# Varying an antibody Fv against ChaB

The target was the bacterial cation transport regulator ChaB: MAFQSVDHLPQDAKELPEGAQQIFMTAFNSAESDGLSESGAMQVAWSSVTAEYERSESGEWKHKPDAKADRGPLGSMQSS

The starting Fv, with heavy chain (HC) and light chain (LC) each numbered sequentially, was: VH: EVTLKESGPALVKPTQTLTLTCTFSGFSLSTHWVSVGWIRQPPGKALEWLANIDWKDVKHYNPSLKNRLTISKDTSKNQVVLTMTNMDPVDTATYYCARYDPLEPPVWGQGTMVTVSS VL: DIQMTQSPSSLSASVGDRVTITCLASEDISRILAWYQQKPGKAPKLLIYAASNLASGVPSRFSGSGSGTDYTLTISSLQPEDFATYYCQQTLMFPYTFGGGTKVEIK

Co-folded model of the target and the binder:
Amino acid sequence: MAFQSVDHLPQDAKELPEGAQQIFMTAFNSAESDGLSESGAMQVAWSSVTAEYERSESGEWKHKPDAKADRGPLGSMQSS
Amino acid sequence: EVTLKESGPALVKPTQTLTLTCTFSGFSLSTHWVSVGWIRQPPGKALEWLANIDWKDVKHYNPSLKNRLTISKDTSKNQVVLTMTNMDPVDTATYYCARYDPLEPPVWGQGTMVTVSS
Amino acid sequence: DIQMTQSPSSLSASVGDRVTITCLASEDISRILAWYQQKPGKAPKLLIYAASNLASGVPSRFSGSGSGTDYTLTISSLQPEDFATYYCQQTLMFPYTFGGGTKVEIK
């Protein structure tokens, strides 16, 4: 059954940041629309979230770092 | 820490039924979306998936081995049991159990070798 | 059923080489694919899950990529301890299926 809003997501997904909740819901609903089982759609939804988000040691979800920083071997930071 | 361990007989005679038990810790099969599956590998050959059972007691089997496999769970004992009927020497393999969770990486047991021989 | 075609079935390479192993799924598996390394006499070890996520404790020379039906495992600089057989597995749809394996030999 497709989710109609982020308020209807599974409990673990409700703990996600708003951007990740939207990714989860969109991926789940798209997978179910494509004929996947609930289990398959759940895997797709979490895989889509973890492609961009990670769980910290404290249990908080945060966005993964973008592309590697432009650093040399000595760790210099690019000025911006 | 999630761990799984396979147990059962090391030797089975042709036509007998194999019973394997997966005993696990660090998770529960009552946890939503979690499942435990069985995989085997004949010596020198590729890995082959056998069966899964999930938190709702939904069961799935490899269709090439249907009618020979039965999977069940005992959530209070943290165990999953696989039976495989009418064993044949070609079923000689290492048998693994694994936990699948859509949020976390899969975790495997160390495997148990089962030889089917007269 | 989703068939996983893994290539090559074996390869030989030198320490320091970039090694590429591919898996082709018979239908779209939406990146629900894992890569395993298996050394002789040992259980398979997870390297990559969800196509591109590196498993804990796995060296950064391993990476996974791909989408749809085409997936790749890359070892950026082959090391002596990377001698092993590698397997892909899809877990999107039952029956779950593995590739046939790629044996990597170090010259």

All structures and changes in binding were computed predictions, not measurements.

## LC R31→T and LC N53→W

Following LC R31→T and N53→W, the complex showed greatly impaired predicted binding compared with the starting design, our template. LC R31 had only grazed ChaB's S47, but LC N53 had hydrogen-bonded to ChaB's T50 and K64. A bulky tryptophan probably suited that polar spot poorly, though the mutant could not be placed reliably and either change might have been responsible.

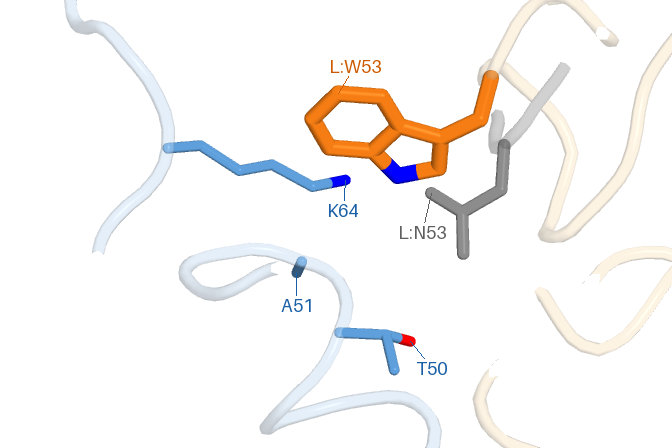
LC N53→W near ChaB's T50, A51 and K64, with the old side chain gray, the new one orange and target residues blue. These views use one predicted model apiece and draw its polar contacts as dashes; some don't hold up in repeat predictions, and the text doesn't count them.

## HC L103→M and LC T91→G

Modeling suggested that, upon HC L103→M and LC T91→G, the binder lost affinity, so the template stayed. HC L103 had rested against ChaB's W46 and W61, while LC T91 had hydrogen-bonded to ChaB's Q43 through backbone and side chain. Glycine lacks that hydroxyl and can loosen a loop, but no dependable structure emerged to support this explanation.

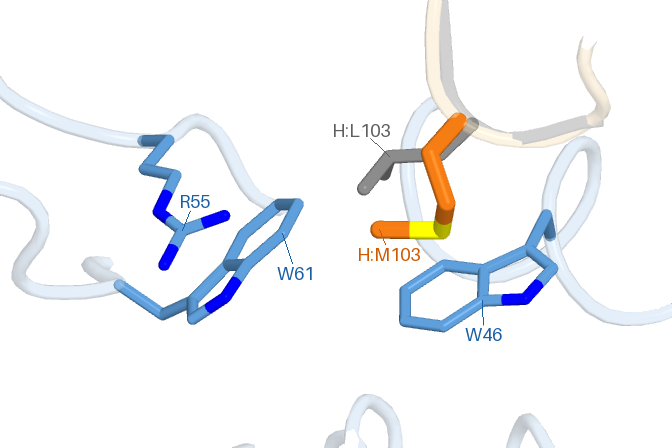
HC L103→M, overlaid on the template's pose, with ChaB's W46, R55 and W61.

## LC S30→H

The predicted consequence of LC S30→H was strengthened binding. This CDR-L1 serine had scarcely reached ChaB's V44, whereas histidine lay against both V44 and L36 of the target. The larger ring plausibly covered hydrophobic surface that serine had left open. This mutant became the template.

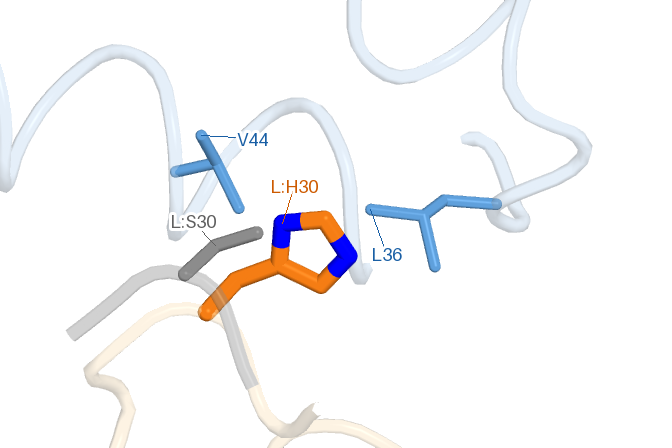
LC S30→H beside ChaB's L36 and V44.

## LC L92→M

LC L92→M, in CDR-L3, was predicted to weaken binding severely. Leucine had nestled against ChaB's L36 and G40; with methionine, the binding arrangement became uncertain. Both side chains are hydrophobic, so leucine's branched shape probably mattered too.

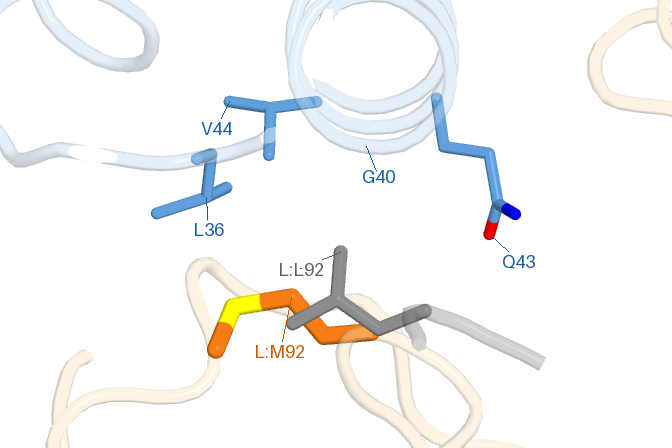
LC L92→M with ChaB's L36, G40, Q43 and V44.

## LC L92→K

The binder with LC L92→K fell far below the template in predicted binding. It found no convincing position on the target. Lysine presumably brought a charge to the patch at ChaB's L36 and G40, where neither residue could compensate for it.

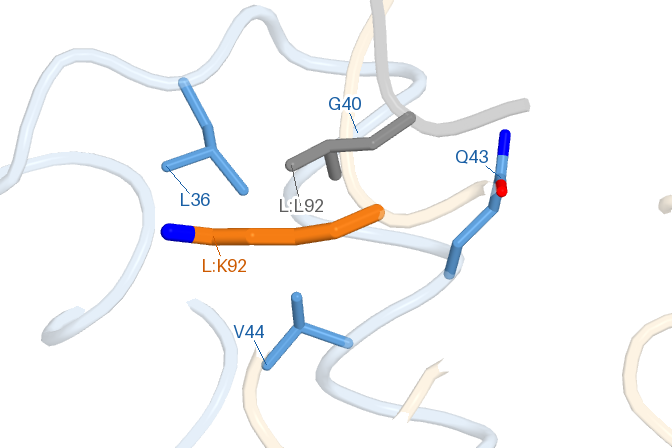
LC L92→K with ChaB's L36, G40, Q43 and V44.

## LC H30→F

For LC H30→F, the computed binding outlook was strongly negative. You might have expected phenylalanine to suit ChaB's L36 and V44, which histidine had covered, yet the complex could not be modeled with confidence. Histidine's smaller size or polarity may have mattered; the contacts did not settle it.

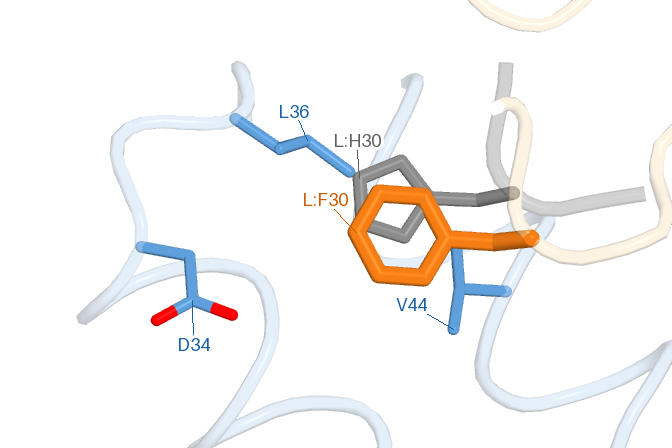
LC H30→F near ChaB's D34, L36 and V44.

## LC I32→S and LC L92→Y

Following LC I32→S and L92→Y, predicted binding was badly impaired. In CDR-L1, LC I32 had pressed against ChaB's Q43 and V44, next to the patch covered by LC L92. The new contacts were uncertain, but serine may have offered too little nonpolar surface, and tyrosine too much bulk.

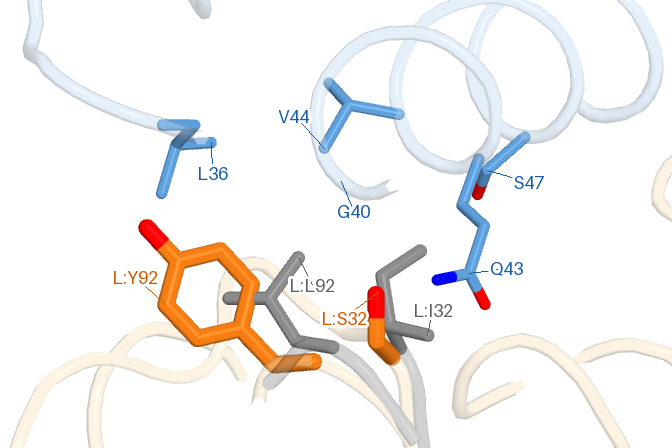
LC L92→Y and I32→S, overlaid on the template's pose, with ChaB's L36, G40, Q43, V44 and S47.

## LC I32→L and LC L92→Q

Modeling suggested that, upon LC I32→L and L92→Q, the binder lost much of its affinity. No trustworthy arrangement emerged. One change moved a branch point beside ChaB's Q43 and V44, and the other offered a polar amide to its L36 and G40. Either could have spoiled the fit.

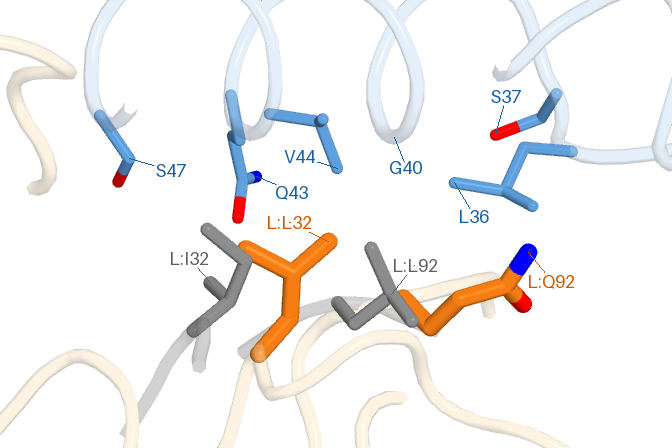
LC L92→Q and I32→L with ChaB's L36, S37, G40, Q43, V44 and S47.

## HC P102→Y and LC L92→S

The predicted consequence of HC P102→Y and LC L92→S was weakened binding. The CDR-H3 proline had sat against ChaB's M42 and Q43; tyrosine instead met its M42 and W46 and hydrogen-bonded to its D12. LC S92 traded leucine's packing for backbone hydrogen bonds with ChaB's S37.

The binder also shifted. HC K56 gained a salt bridge to ChaB's E38, but the negative HC D54 approached that same glutamate, and HC L103 lost ChaB's W46 and W61. The new polar contacts apparently did not repay those costs.

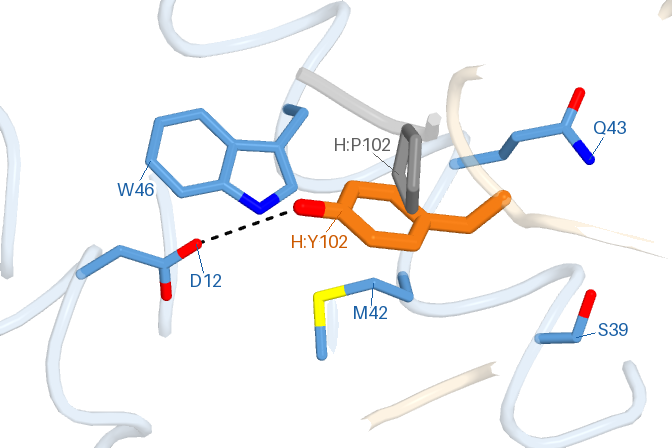
HC P102→Y with ChaB's D12, S39, M42, Q43 and W46.

## LC I32→L

LC I32→L, on its own, was predicted to weaken binding sharply. The mutant's placement was unresolved. Because leucine and isoleucine are isomers, the fit against ChaB's Q43 and V44 probably depended on where the side chain branched.

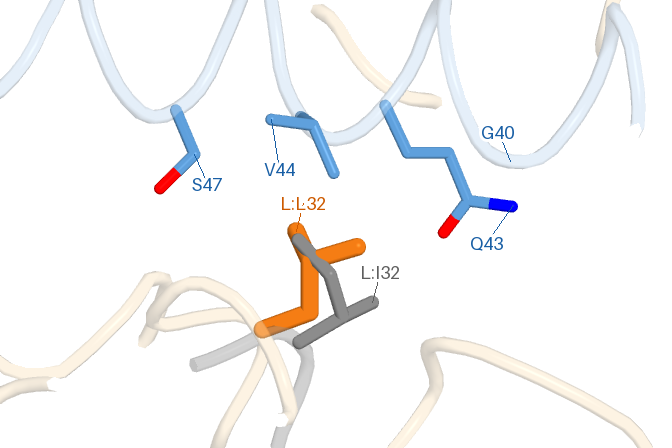
LC I32→L beside ChaB's G40, Q43, V44 and S47.

## LC I32→V and LC T91→S

The binder with LC I32→V and T91→S roughly matched the template in predicted binding. Valine still met ChaB's Q43, though no longer its V44, and serine kept the backbone hydrogen bond to that Q43. Meanwhile, LC R31 gained hydrogen bonds with ChaB's S47. Valine branches at the beta carbon, as isoleucine does, which may explain why it was tolerated. Neither change was carried forward.

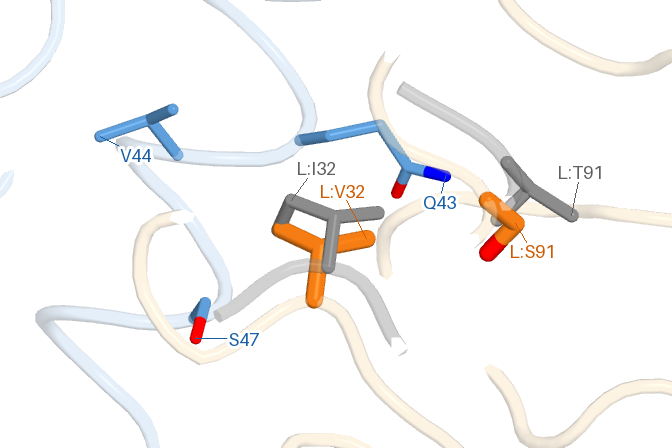
LC I32→V and T91→S with ChaB's Q43, V44 and S47.

## HC L103→Y and LC L92→R

For HC L103→Y with LC L92→R, the modeled binding outlook was very poor. The HC leucine had covered ChaB's W46 and W61, and the LC leucine its L36 and G40; their replacements could not be located reliably. The earlier lysine mutant cast suspicion on arginine, but tyrosine's share remained unknown.

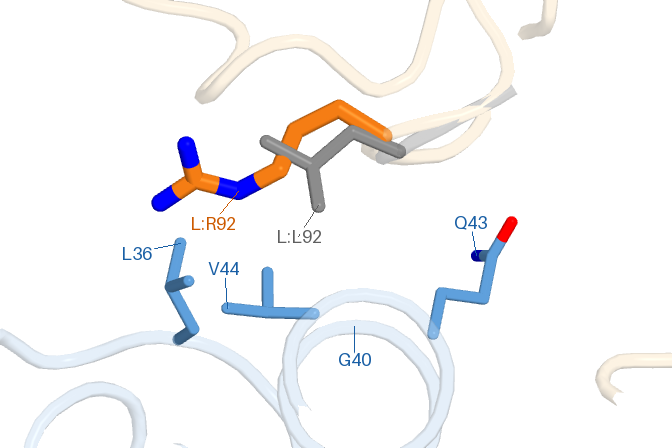
LC L92→R, overlaid on the template's pose, with ChaB's L36, G40, Q43 and V44.

## HC H32→P and HC V58→E

Following HC H32→P and V58→E, the complex showed improved predicted binding. These positions, in CDR-H1 and CDR-H2 respectively, made no consistent contact with ChaB before or after, so contacts did not explain the gain. Proline might have stiffened its loop, but neither change was tested alone. Both entered the template.

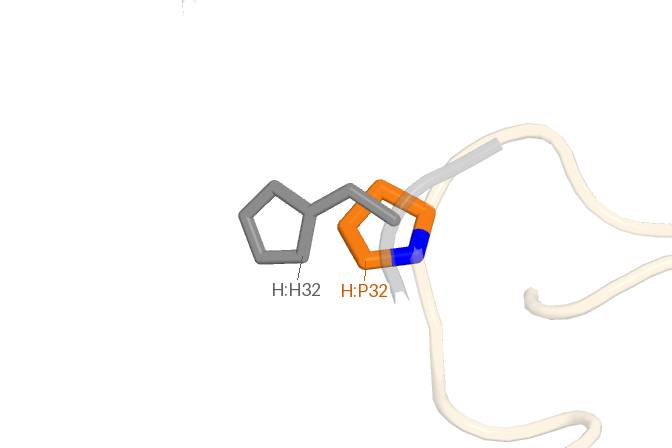
HC H32→P, with no ChaB residue close enough to be drawn.

## HC P102→T and HC L103→K

Modeling suggested that, upon HC P102→T and L103→K, the binder gained affinity. Threonine kept proline's contacts with ChaB's M42 and Q43 but gave up its W46. Lysine still lay against that tryptophan, lost ChaB's W61, and formed a salt bridge with ChaB's D12.

Lysine can pack with its hydrocarbon stem while pairing its charged tip, which may have outweighed repulsion from ChaB's nearby R55. The credit belonged to the pair, however, and both changes joined the template.

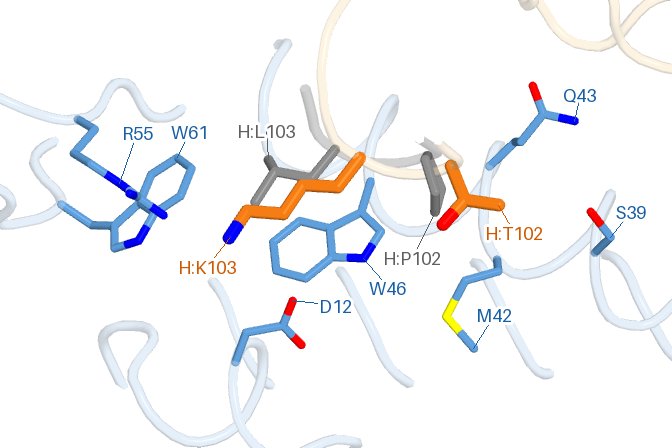
HC L103→K and P102→T with ChaB's D12, M42, Q43, W46, R55 and W61.

## LC L92→T

The computed consequence of LC L92→T was weakened binding. Threonine retained contact with ChaB's L36, lost its G40, and made backbone hydrogen bonds with its S37. As the binder shifted, LC M93 reached ChaB's L36, but LC H30 left ChaB's V44. The shorter side chain seemed unable to maintain the template's fit.

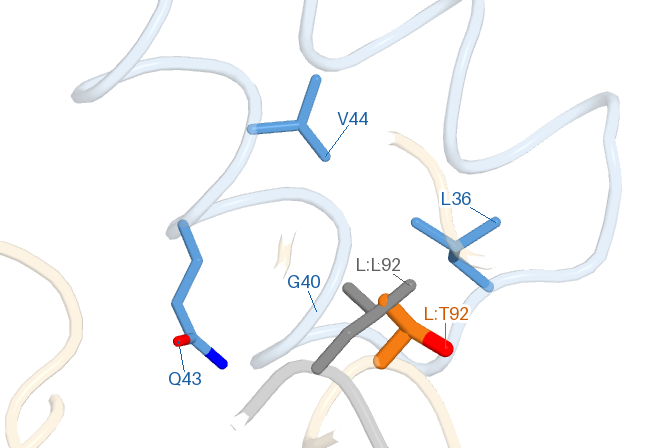
LC L92→T with ChaB's L36, G40, Q43 and V44.

## LC R31→N

LC R31→N, in CDR-L1, was predicted to weaken binding greatly, leaving the complex poorly defined. Arginine had only brushed ChaB's S47, so direct contact hardly accounted for such a loss. Its charge or its influence on the loop may have mattered.

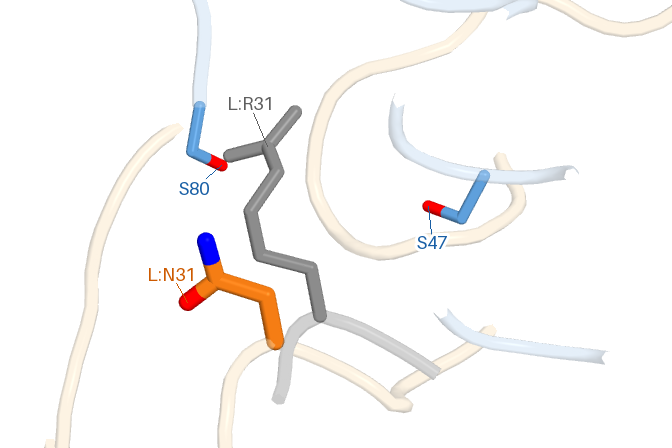
LC R31→N, overlaid on the template's pose, with ChaB's S47 and S80.

## LC R31→H and LC L92→M

The binder with LC R31→H and L92→M was predicted to underperform the template by a wide margin. Histidine made no lasting target contact. Methionine kept leucine's partners, ChaB's L36 and G40, and added backbone hydrogen bonds with its S37, but the binder sat in a different pose. Those local contacts did not explain the loss, although methionine had already fared badly alone.

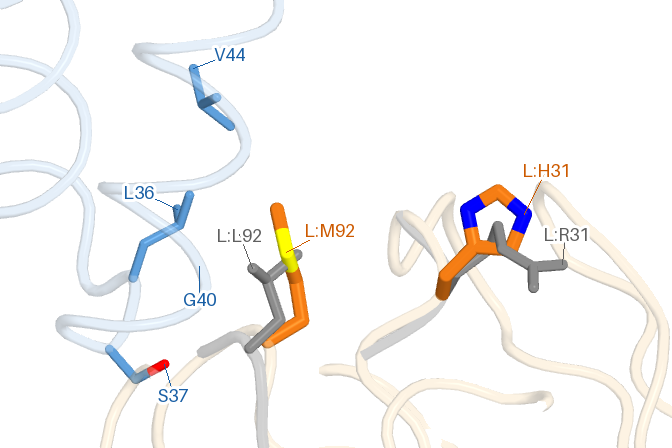
LC L92→M and R31→H, with the template overlaid on the new pose, near ChaB's L36, S37, G40 and V44.

## HC W33→R and HC K103→W

For HC W33→R with K103→W, the predicted binding outlook was negative. In CDR-H1, HC W33 had spread across ChaB's E38, S39 and M42, whereas arginine found no steady partner. HC W103 lay against ChaB's D12, W46 and W61 but could not form lysine's salt bridge. Elsewhere, HC T102 lost ChaB's M42, and LC N53 gained a hydrogen bond to the backbone of ChaB's T50. Either change could have caused the decline, and the template stayed.

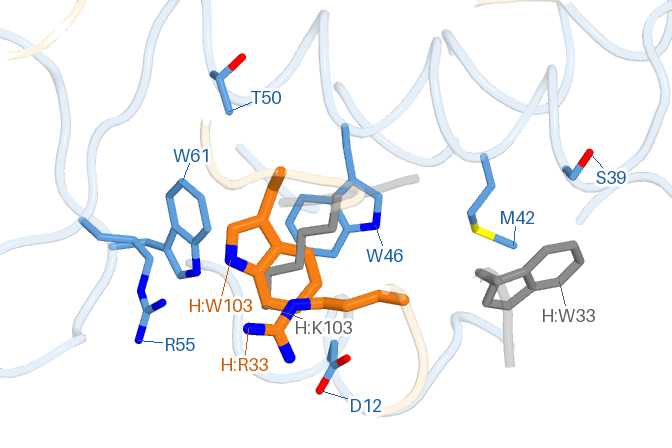
HC K103→W and W33→R with ChaB's D12, S39, M42, W46, T50 and W61.

## What ChaB wanted from a binder

The best design combined LC S30→H with HC H32→P, V58→E, P102→T and L103→K. It was predicted to bind far better than the start, with moderate confidence in its interface.

Its sequence was: VH: EVTLKESGPALVKPTQTLTLTCTFSGFSLSTPWVSVGWIRQPPGKALEWLANIDWKDEKHYNPSLKNRLTISKDTSKNQVVLTMTNMDPVDTATYYCARYDTKEPPVWGQGTMVTVSS VL: DIQMTQSPSSLSASVGDRVTITCLASEDIHRILAWYQQKPGKAPKLLIYAASNLASGVPSRFSGSGSGTDYTLTISSLQPEDFATYYCQQTLMFPYTFGGGTKVEIK

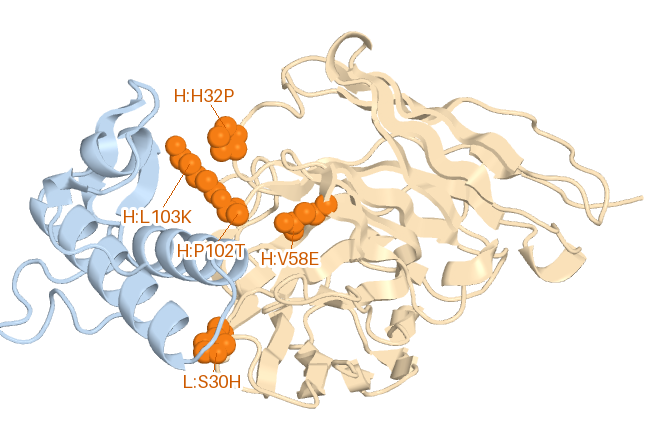
The whole final complex, with ChaB pale blue, the binder pale orange and side chains that differ from the start as orange spheres.

So what did the predictions favor? On the light chain, they favored closely fitted shapes: leucine at LC 92 against ChaB's L36 and G40, histidine at LC 30 against its L36 and V44, and a beta-branched hydrophobic residue at LC 32 against its Q43. Around these, the LC T91 backbone hydrogen-bonded to ChaB's Q43, LC N53 bonded to its T50 and K64, and LC A50 rested on its S47.

On the heavy chain, they favored keeping tryptophan at HC 33 over ChaB's E38, S39 and M42. They also favored threonine at HC 102, against ChaB's M42 and Q43, paired with lysine at HC 103, reaching its W46 and D12. HC P32 and E58 helped as a pair without steady target contact.

The predictions argued against phenylalanine at LC 30, leucine at LC 32, and every mutant that replaced LC L92 or LC R31. Similar chemistry did not make a change safe, and neither did sparse contact with the target.